The starting design is a 78-residue minibinder that lays its second helix along a largely helical face of the target, a pectinesterase inhibitor domain-containing protein from Phaseoleae.

Target sequence: MFFLSDACCHDKVVDVKTICAKTKNPSFCSKLLNSMPGGVSGADFNSIMKYTFDVMHGNVTNTIELINKLIAKGNLDVSTKFHLEFCLGSFISAKNDVEYTREFFYSKDYGSVGFALDDTTHLSKACLAFPPRYKDSSLLPKYVEVLEQVIQIIGVIFNSFCMIA

Starting design: MTEEELKEEAKKLAEEIFKKLDELPFSARGKKLVFRSKVELALRPLKFGFEEPEKVLEDLKGVKKEVEEEIAAEKKKQ

Modelled complex:
């Protein structure tokens, strides 16, 4: 159970330590949240969600830029070309999901926020699995790992402020 | 059927699924994103020759069934 459209969103003060303890990488989470412009202390739910959506959007955009840069280098073997083009397609779709995530959040359609985040995660992970047995030695796996961590942080914050059963 | 004919059938099935997604209510907008991604991920390997058209068709038929079940579930809420 991960989407409660009617039980969410009260003006609580963010507790970075409590939130980040629920993530798989609390150190990364703390660094991310403490980097919020204007500081994370006293931030309300809407402000921290907006910040983390901005980080997610930036990560997806930067990943698309990385993939395009890698393709533009040229002289790719066939498997690498297929891998990068598959990943480009996946991240274009992920960018669309991220844009809808913002729209869903501001319209208070929190059920759909959850679906969009799950789909973004799925698209980014599917990217690395194609083609079978391909090993990506570029920065792309690291970019995907960071995106997954950001999405997890968003999910933990969302669940912390929305009383998920 | 030829490989070309199977690929065309897969594209037609994908378009059919996209049209069926319009039967989902506004409240299911997030689910539409998930279904679109499932269709795209099933179909995309075909472009690169990394999946047999028969497997792609099988996967798309599964997605169509999921969409039909979701449409039915949404109608029961009404």
């Amino acid at each position: 159970m991960f989407f409660l459209s009617d039980a969410c969103c009260h003006d609580k003060v963010v507790d970075v330590k409590t939130i980040c303890a629920k993530t798989k990488n609390p150190s990364f989470c703390s660094k991310l949240l403490n980097s919020m412009p204007g500081g994370v202390s006293g931030a309300d739910f809407n402000s921290i969600m907006k910040y983390t959506f901005d980080v997610m959007h930036g990560n997806v955009t930067n990943t698309i830029e990385l993939i395009n840069k890698l393709i533009a280098k040229g002289n790719l073997d066939v498997s690498t070309k297929f891998h990068l083009e598959f990943c480009l397609g996946s991240f274009i779709s992920a960018k669309n999901d991220v844009e809808y995530t913002r729209e869903f959040f501001y319209s208070k359609d929190y059920g759909s926020v959850g679906f969009a985040l799950d789909d973004t995660t799925h698209l980014s992970k599917a990217c690395l699995a194609f083609p079978p047995r391909y090993k990506d030695s570029s920065l792309l796996p690291k970019y995907v790992e960071v995106l997954e961590q950001v999405i997890q942080i968003i999910g933990v914050i969302f669940n912390s402020f929305c009383m998920i059963a | 059927m030829t490989e070309e004919e199977l690929k065309e059938e897969a594209k037609k099935l994908a378009e059919e699924i996209f049209k069926k997604l319009d039967e989902l209510p506004f409240s299911a907008r997030g689910k539409k994103l998930v279904f679109r991604s499932k269709v795209e991920l099933a179909l995309r390997p075909l472009k690169f020759g990394f999946e047999e058209p028969e497997k792609v068709l099988e996967d798309l038929k599964g997605v169509k069934k999921e969409v039909e079940e979701e449409i039915a579930a949404e109608k029961k809420k009404q």

At one end of that helix, the binder's Arg29 forms a salt bridge with the target's Asp109, and Leu33 rests against the target's Tyr100 and Phe104. Midway, the binder's Ser37, Glu40 and Arg44 supply hydrogen bonds. At the far end, its Phe48 and the loop residue Phe50 meet the target's Phe82 and Phe130. All structures and outcomes here come from computational prediction, and none has been confirmed by experiment.

## Position 41

Problem: The binder's Leu41 lies against the target's Phe86, His122, Leu123 and Ala126. What follows from changing leucine 41 to glutamate?

Solution: Predicted binding is stronger, and this mutant becomes the running best. Glu41 touches and hydrogen-bonds to His122, while the binder's Arg44 gains a bond to the target's Ser93 and loses one to the Phe86 backbone. The site probably suits a polar partner.

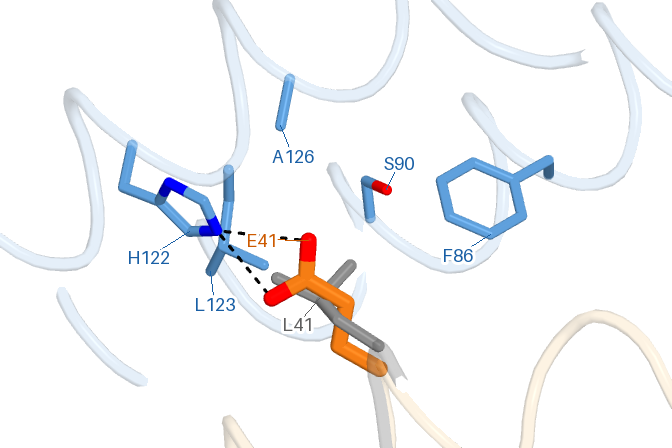
Leucine 41 to glutamate, with the old side chain gray, the new one orange, and the target's Phe86, His122 and Leu123 blue. Only one of the repeated predictions is pictured each time, with dashes for its possible hydrogen bonds; some don't hold up in repeat predictions, and the text doesn't count them.

## Charge at 41

Problem: Glu41 now bonds to the target's His122. What about glutamate 41 to arginine?

Solution: The modelled interface deteriorates sharply, leaving no reliable pose, so Glu41 stays. Arginine may be too long here, or its positive charge may suit the histidine poorly.

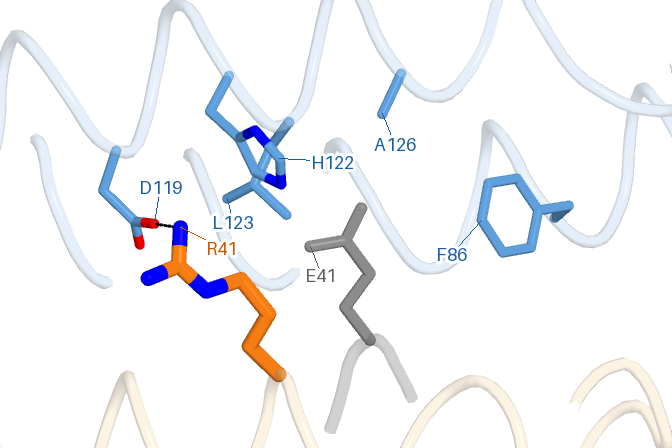
Glutamate 41 to arginine, near the target's Asp119, His122 and Leu123.

## Position 31

Problem: The binder's Lys31 leans on the target's Phe115. How does lysine 31 to leucine fare?

Solution: Predicted binding is much weaker, the binder cannot be placed with confidence, and Lys31 is kept. The contacts do not explain this, since leucine can also pack against a ring.

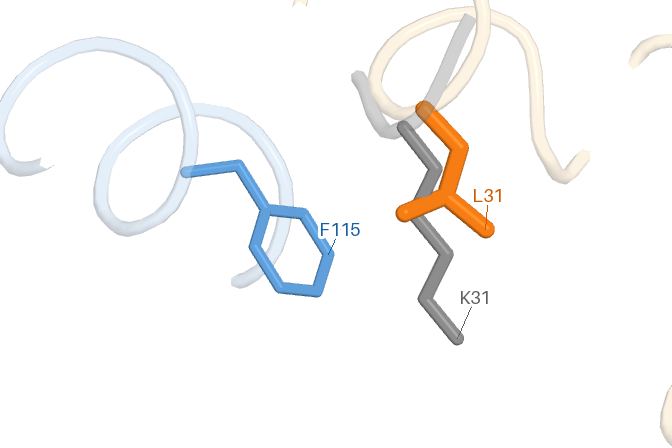
Lysine 31 to leucine, overlaid on the earlier pose beside the target's Phe115.

## Positions 31, 44 and 49

Problem: Lys31 touches the target's Phe115, Arg44 lies on its Phe86 and Gly89 and bonds to Ser90 and Ser93, and Gly49 has no lasting partner. What if we combine lysine 31 to isoleucine, arginine 44 to histidine and glycine 49 to leucine?

Solution: The mutant is dropped, with far weaker predicted binding and no dependable pose. Histidine may fall short of the serines, but no single swap can be blamed.

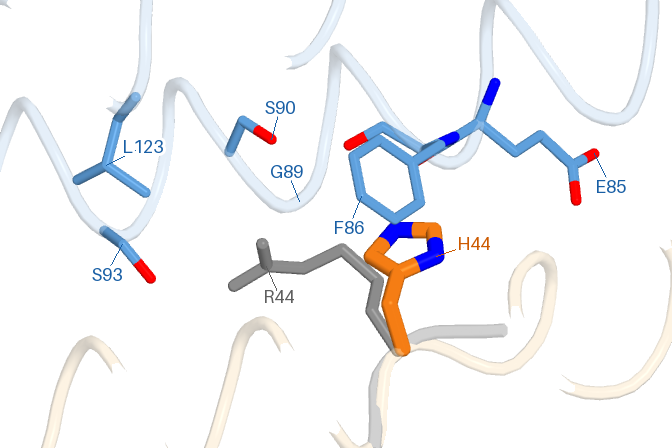
Arginine 44 to histidine, overlaid on the earlier pose near the target's Phe86, Ser90 and Ser93.

## Positions 29, 48 and 50

Problem: In the running best, Arg29 forms salt bridges with the target's Glu103 and Asp109. Phe48 meets the target's Phe82 and Glu85, and Phe50 its Phe82, Phe130, Pro131 and Pro132. What comes of arginine 29 to glutamate, phenylalanine 48 to leucine and phenylalanine 50 to histidine?

Solution: The modelled interface deteriorates badly, its pose becomes uncertain, and no swap is retained. Repulsion between Glu29 and the target's acids is plausible, though the other swaps may contribute.

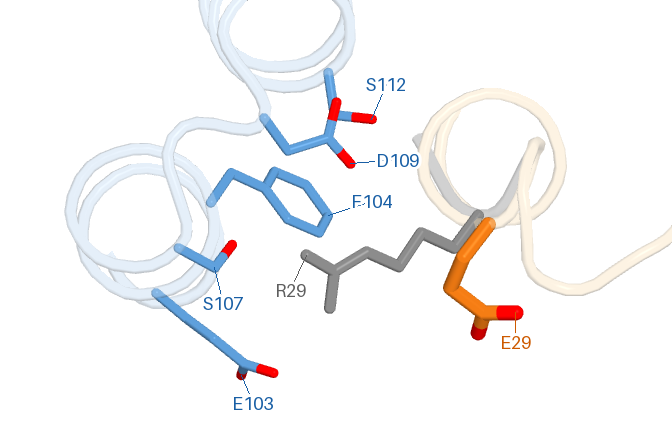
Arginine 29 to glutamate, overlaid on the earlier pose near the target's Glu103 and Asp109.

## Position 44

Problem: Arg44 spans the target's Phe86 and Gly89 and bonds to Ser90 and Ser93. What does arginine 44 to tyrosine do?

Solution: Arg44 stays, because predicted binding is far weaker. Tyr44 keeps the packing and the Ser93 bond but trades Ser90 for the Gly89 backbone. The binder's Pro45 and Phe50 lose the target's Phe130 and Pro131, respectively, suggesting that the rigid ring unsettles this end.

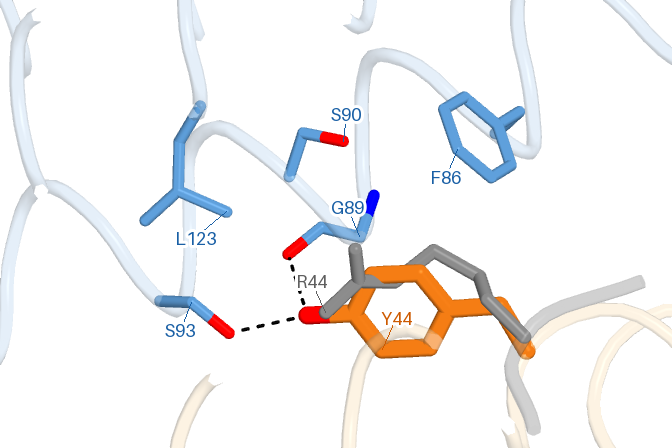
Arginine 44 to tyrosine, beside the target's Gly89, Ser90 and Ser93.

## Position 50

Problem: Phe50 reaches the target's Phe82, Phe130, Pro131 and Pro132. What is the effect of phenylalanine 50 to leucine?

Solution: The modelled interface deteriorates greatly, and the running best stands. Leu50 still touches Phe82 and Phe130 but misses the prolines. In these surroundings, the smaller side chain seems to lose packing without finding a substitute.

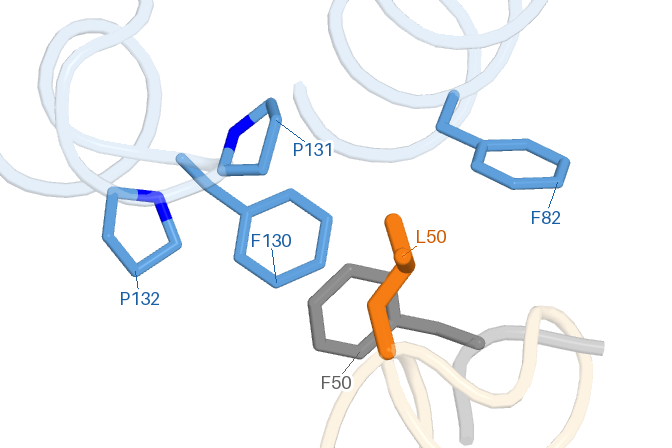
Phenylalanine 50 to leucine, with the target's Phe82, Phe130, Pro131 and Pro132.

## Positions 40, 49 and 50

Problem: Glu40 bonds to the target's Ser93, Gly49 has no regular contact, and Phe50 sits among the target's rings and prolines. How do glutamate 40 to aspartate, glycine 49 to alanine and phenylalanine 50 to leucine perform together?

Solution: Predicted binding is much weaker, no trustworthy pose emerges, and the mutant is set aside. Leu50 alone was already costly, so the other swaps are hard to judge.

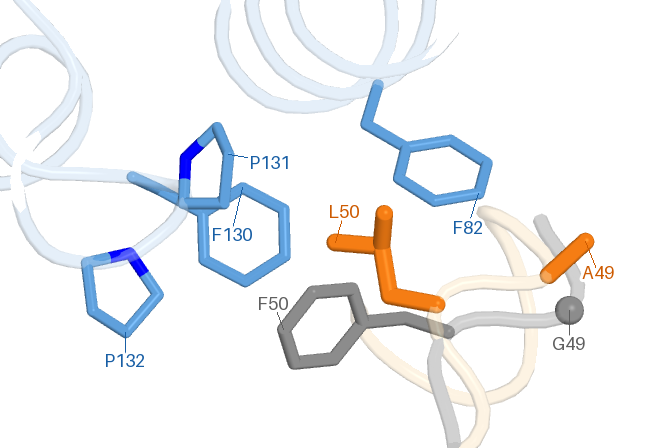
Phenylalanine 50 to leucine and glycine 49 to alanine, overlaid on the earlier pose near the target's Phe82 and Phe130.

## Positions 37, 48 and 49

Problem: Ser37 bonds to the target's Asp119, Phe48 covers its Phe82 and Glu85, and Gly49 remains free. What happens with serine 37 to leucine, phenylalanine 48 to threonine and glycine 49 to valine?

Solution: None is adopted, as the modelled interface deteriorates severely and the placement is unreliable. Losing a hydroxyl, a ring or the loop's flexibility could each be responsible.

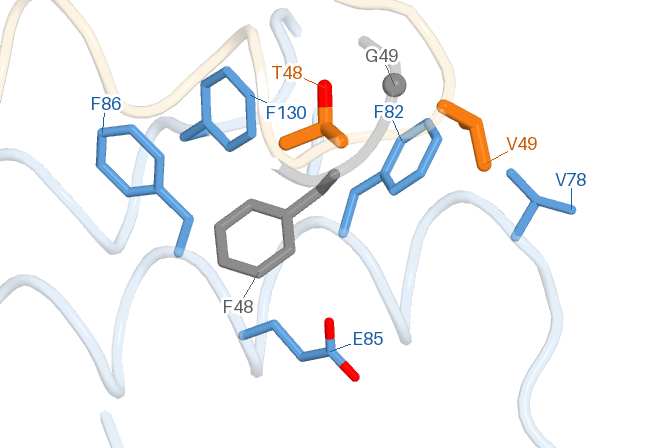
Phenylalanine 48 to threonine and glycine 49 to valine, overlaid on the earlier pose near the target's Phe82, Glu85 and Phe86.

## Position 33

Problem: Leu33 nestles against the target's Asp97, Tyr100 and Phe104. What results from leucine 33 to methionine?

Solution: The modelled interface improves, making this the running best. Met33 keeps those partners and also reaches Ala116, so its longer, flexible chain probably fills the pocket better.

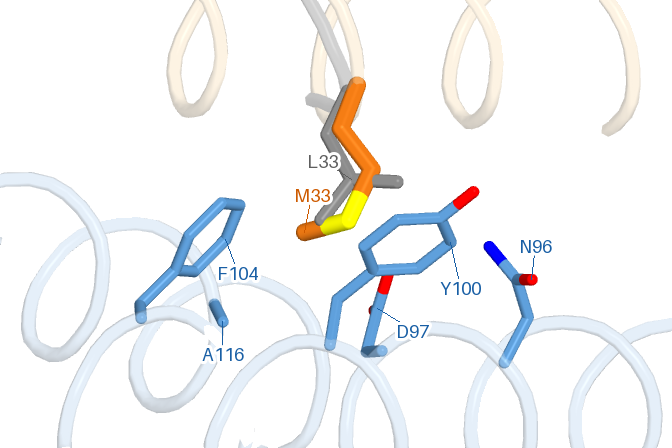
Leucine 33 to methionine, among the target's Tyr100, Phe104 and Ala116.

## Positions 33, 45 and 50

Problem: Met33 occupies that pocket, Pro45 touches the target's Phe86 and Phe130, and Phe50 now touches its Phe82 and Phe130. What about methionine 33 to leucine, proline 45 to alanine and phenylalanine 50 to leucine?

Solution: Predicted binding is stronger, and all these swaps enter the running best. Leu33 gives up Ala116, Ala45 only grazes Phe86, and Leu50 moves onto the target's His83 and Phe86. The binder's Glu41 gains Phe86, while Glu40 and Arg44 lose their bonds to Ser93.

This mutant differs from the earlier lone Leu50 mutant only by Ala45, so alanine makes the difference when leucine is at 50. Removing proline may relax the end of the helix and let the loop settle differently.

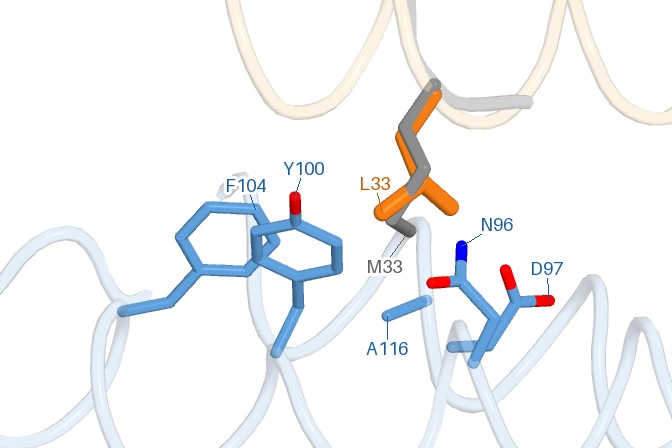
Methionine 33 to leucine, among the target's Tyr100, Phe104 and Ala116.

## Position 48

Problem: Phe48 now lies on the target's Phe82, Glu85 and Phe86. How does phenylalanine 48 to tyrosine compare?

Solution: Predicted binding is essentially unchanged, so Phe48 remains. Tyr48 has the same partners, suggesting that the ring does the work and the hydroxyl adds little.

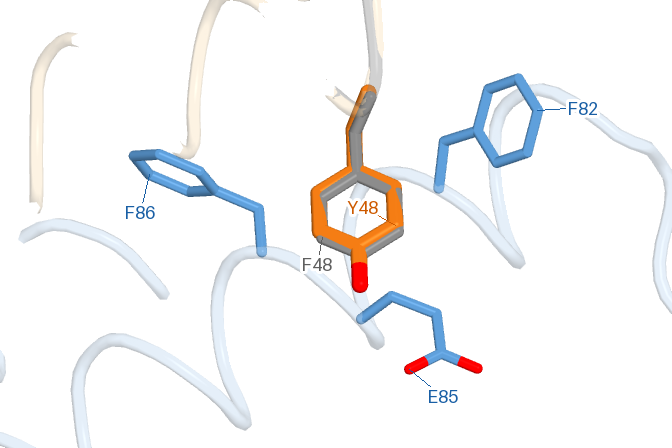
Phenylalanine 48 to tyrosine, against the target's Phe82, Glu85 and Phe86.

## Position 40

Problem: Glu40 now just brushes the target's Ser93. What follows from glutamate 40 to aspartate?

Solution: The modelled interface holds about level, and Glu40 is kept. Asp40 makes no lasting contact, but there was apparently little to lose.

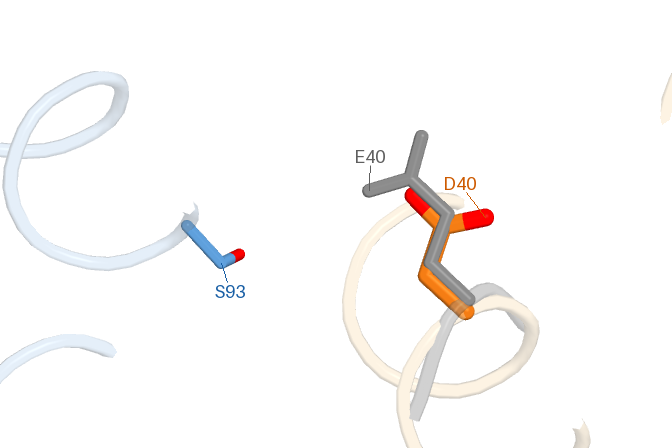
Glutamate 40 to aspartate, near the target's Ser93.

## Side-chain chemistry at 41

Problem: Glu41 touches the target's Phe86 and bonds to His122. What does glutamate 41 to glutamine do?

Solution: Glu41 stays, as predicted binding hardly moves. Gln41 lies against the target's Phe86 and Leu123 and bonds to Ser90, while the binder's Arg44 switches from Ser90 to Ser93. A polar group of this length seems to matter more than the charge or the His122 bond.

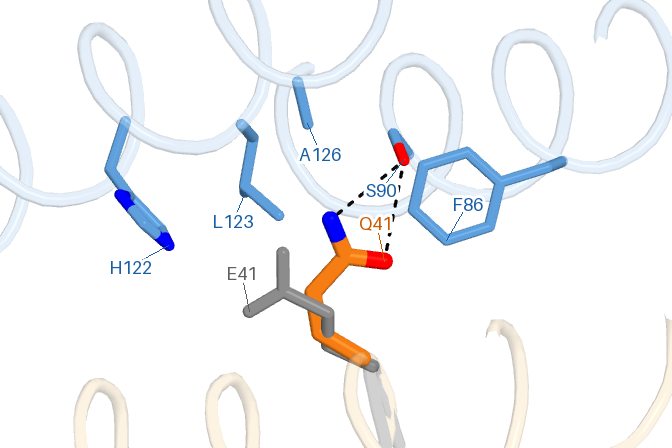
Glutamate 41 to glutamine, among the target's Phe86, Ser90, His122 and Leu123.

## Position 29

Problem: Arg29 pairs with the target's Glu103 and Asp109, rests on Phe104 and bonds to Ser107. What comes of arginine 29 to leucine?

Solution: Predicted binding is far weaker, with no credible pose, and Arg29 is retained. Leucine can form neither salt bridges nor side-chain hydrogen bonds, which likely costs this end its anchor.

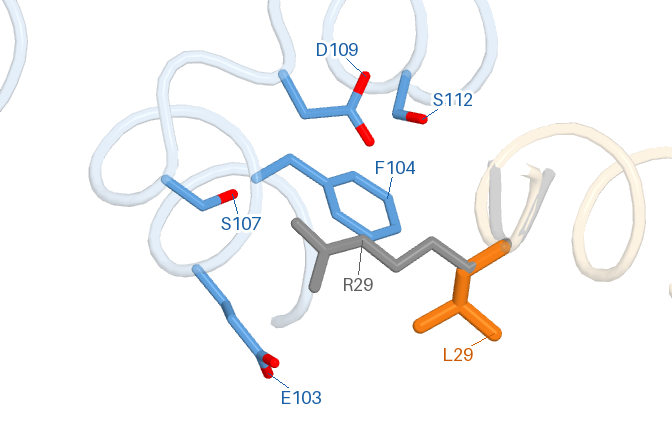
Arginine 29 to leucine, overlaid on the earlier pose near the target's Glu103, Ser107 and Asp109.

## The overall best

The best design carries leucine 41 to glutamate, proline 45 to alanine and phenylalanine 50 to leucine. Its interface is confidently modelled, and its predicted binding is far stronger than the starting design's.

Final design: MTEEELKEEAKKLAEEIFKKLDELPFSARGKKLVFRSKVEEALRALKFGLEEPEKVLEDLKGVKKEVEEEIAAEKKKQ

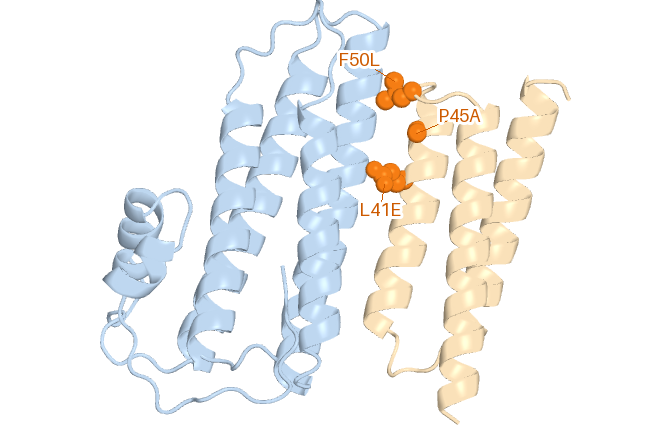
The final complex, with the target pale blue, the binder pale orange, and side chains that differ from the start as orange spheres.

## What the target wants

At one end of the binder's helix, the predictions favor arginine at 29 facing the target's Glu103 and Asp109, lysine at 31 on Phe115, and methionine or leucine at 33 against Tyr100 and Phe104. Midway, they favor glutamate or glutamine at 41 and arginine at 44, near the target's Phe86 and Ser90, while position 40 accepts either acid. At the far end, they favor an aromatic ring at 48 and alanine at 45 paired with leucine at 50, gathered around the target's Phe82, His83 and Phe86.

They disfavor leucine at 29 or 31, arginine at 41, tyrosine at 44, and leucine at 50 while proline remains at 45. Ser37 and Gly49 are replaced only in combinations that fare poorly, so keeping them is the cautious choice.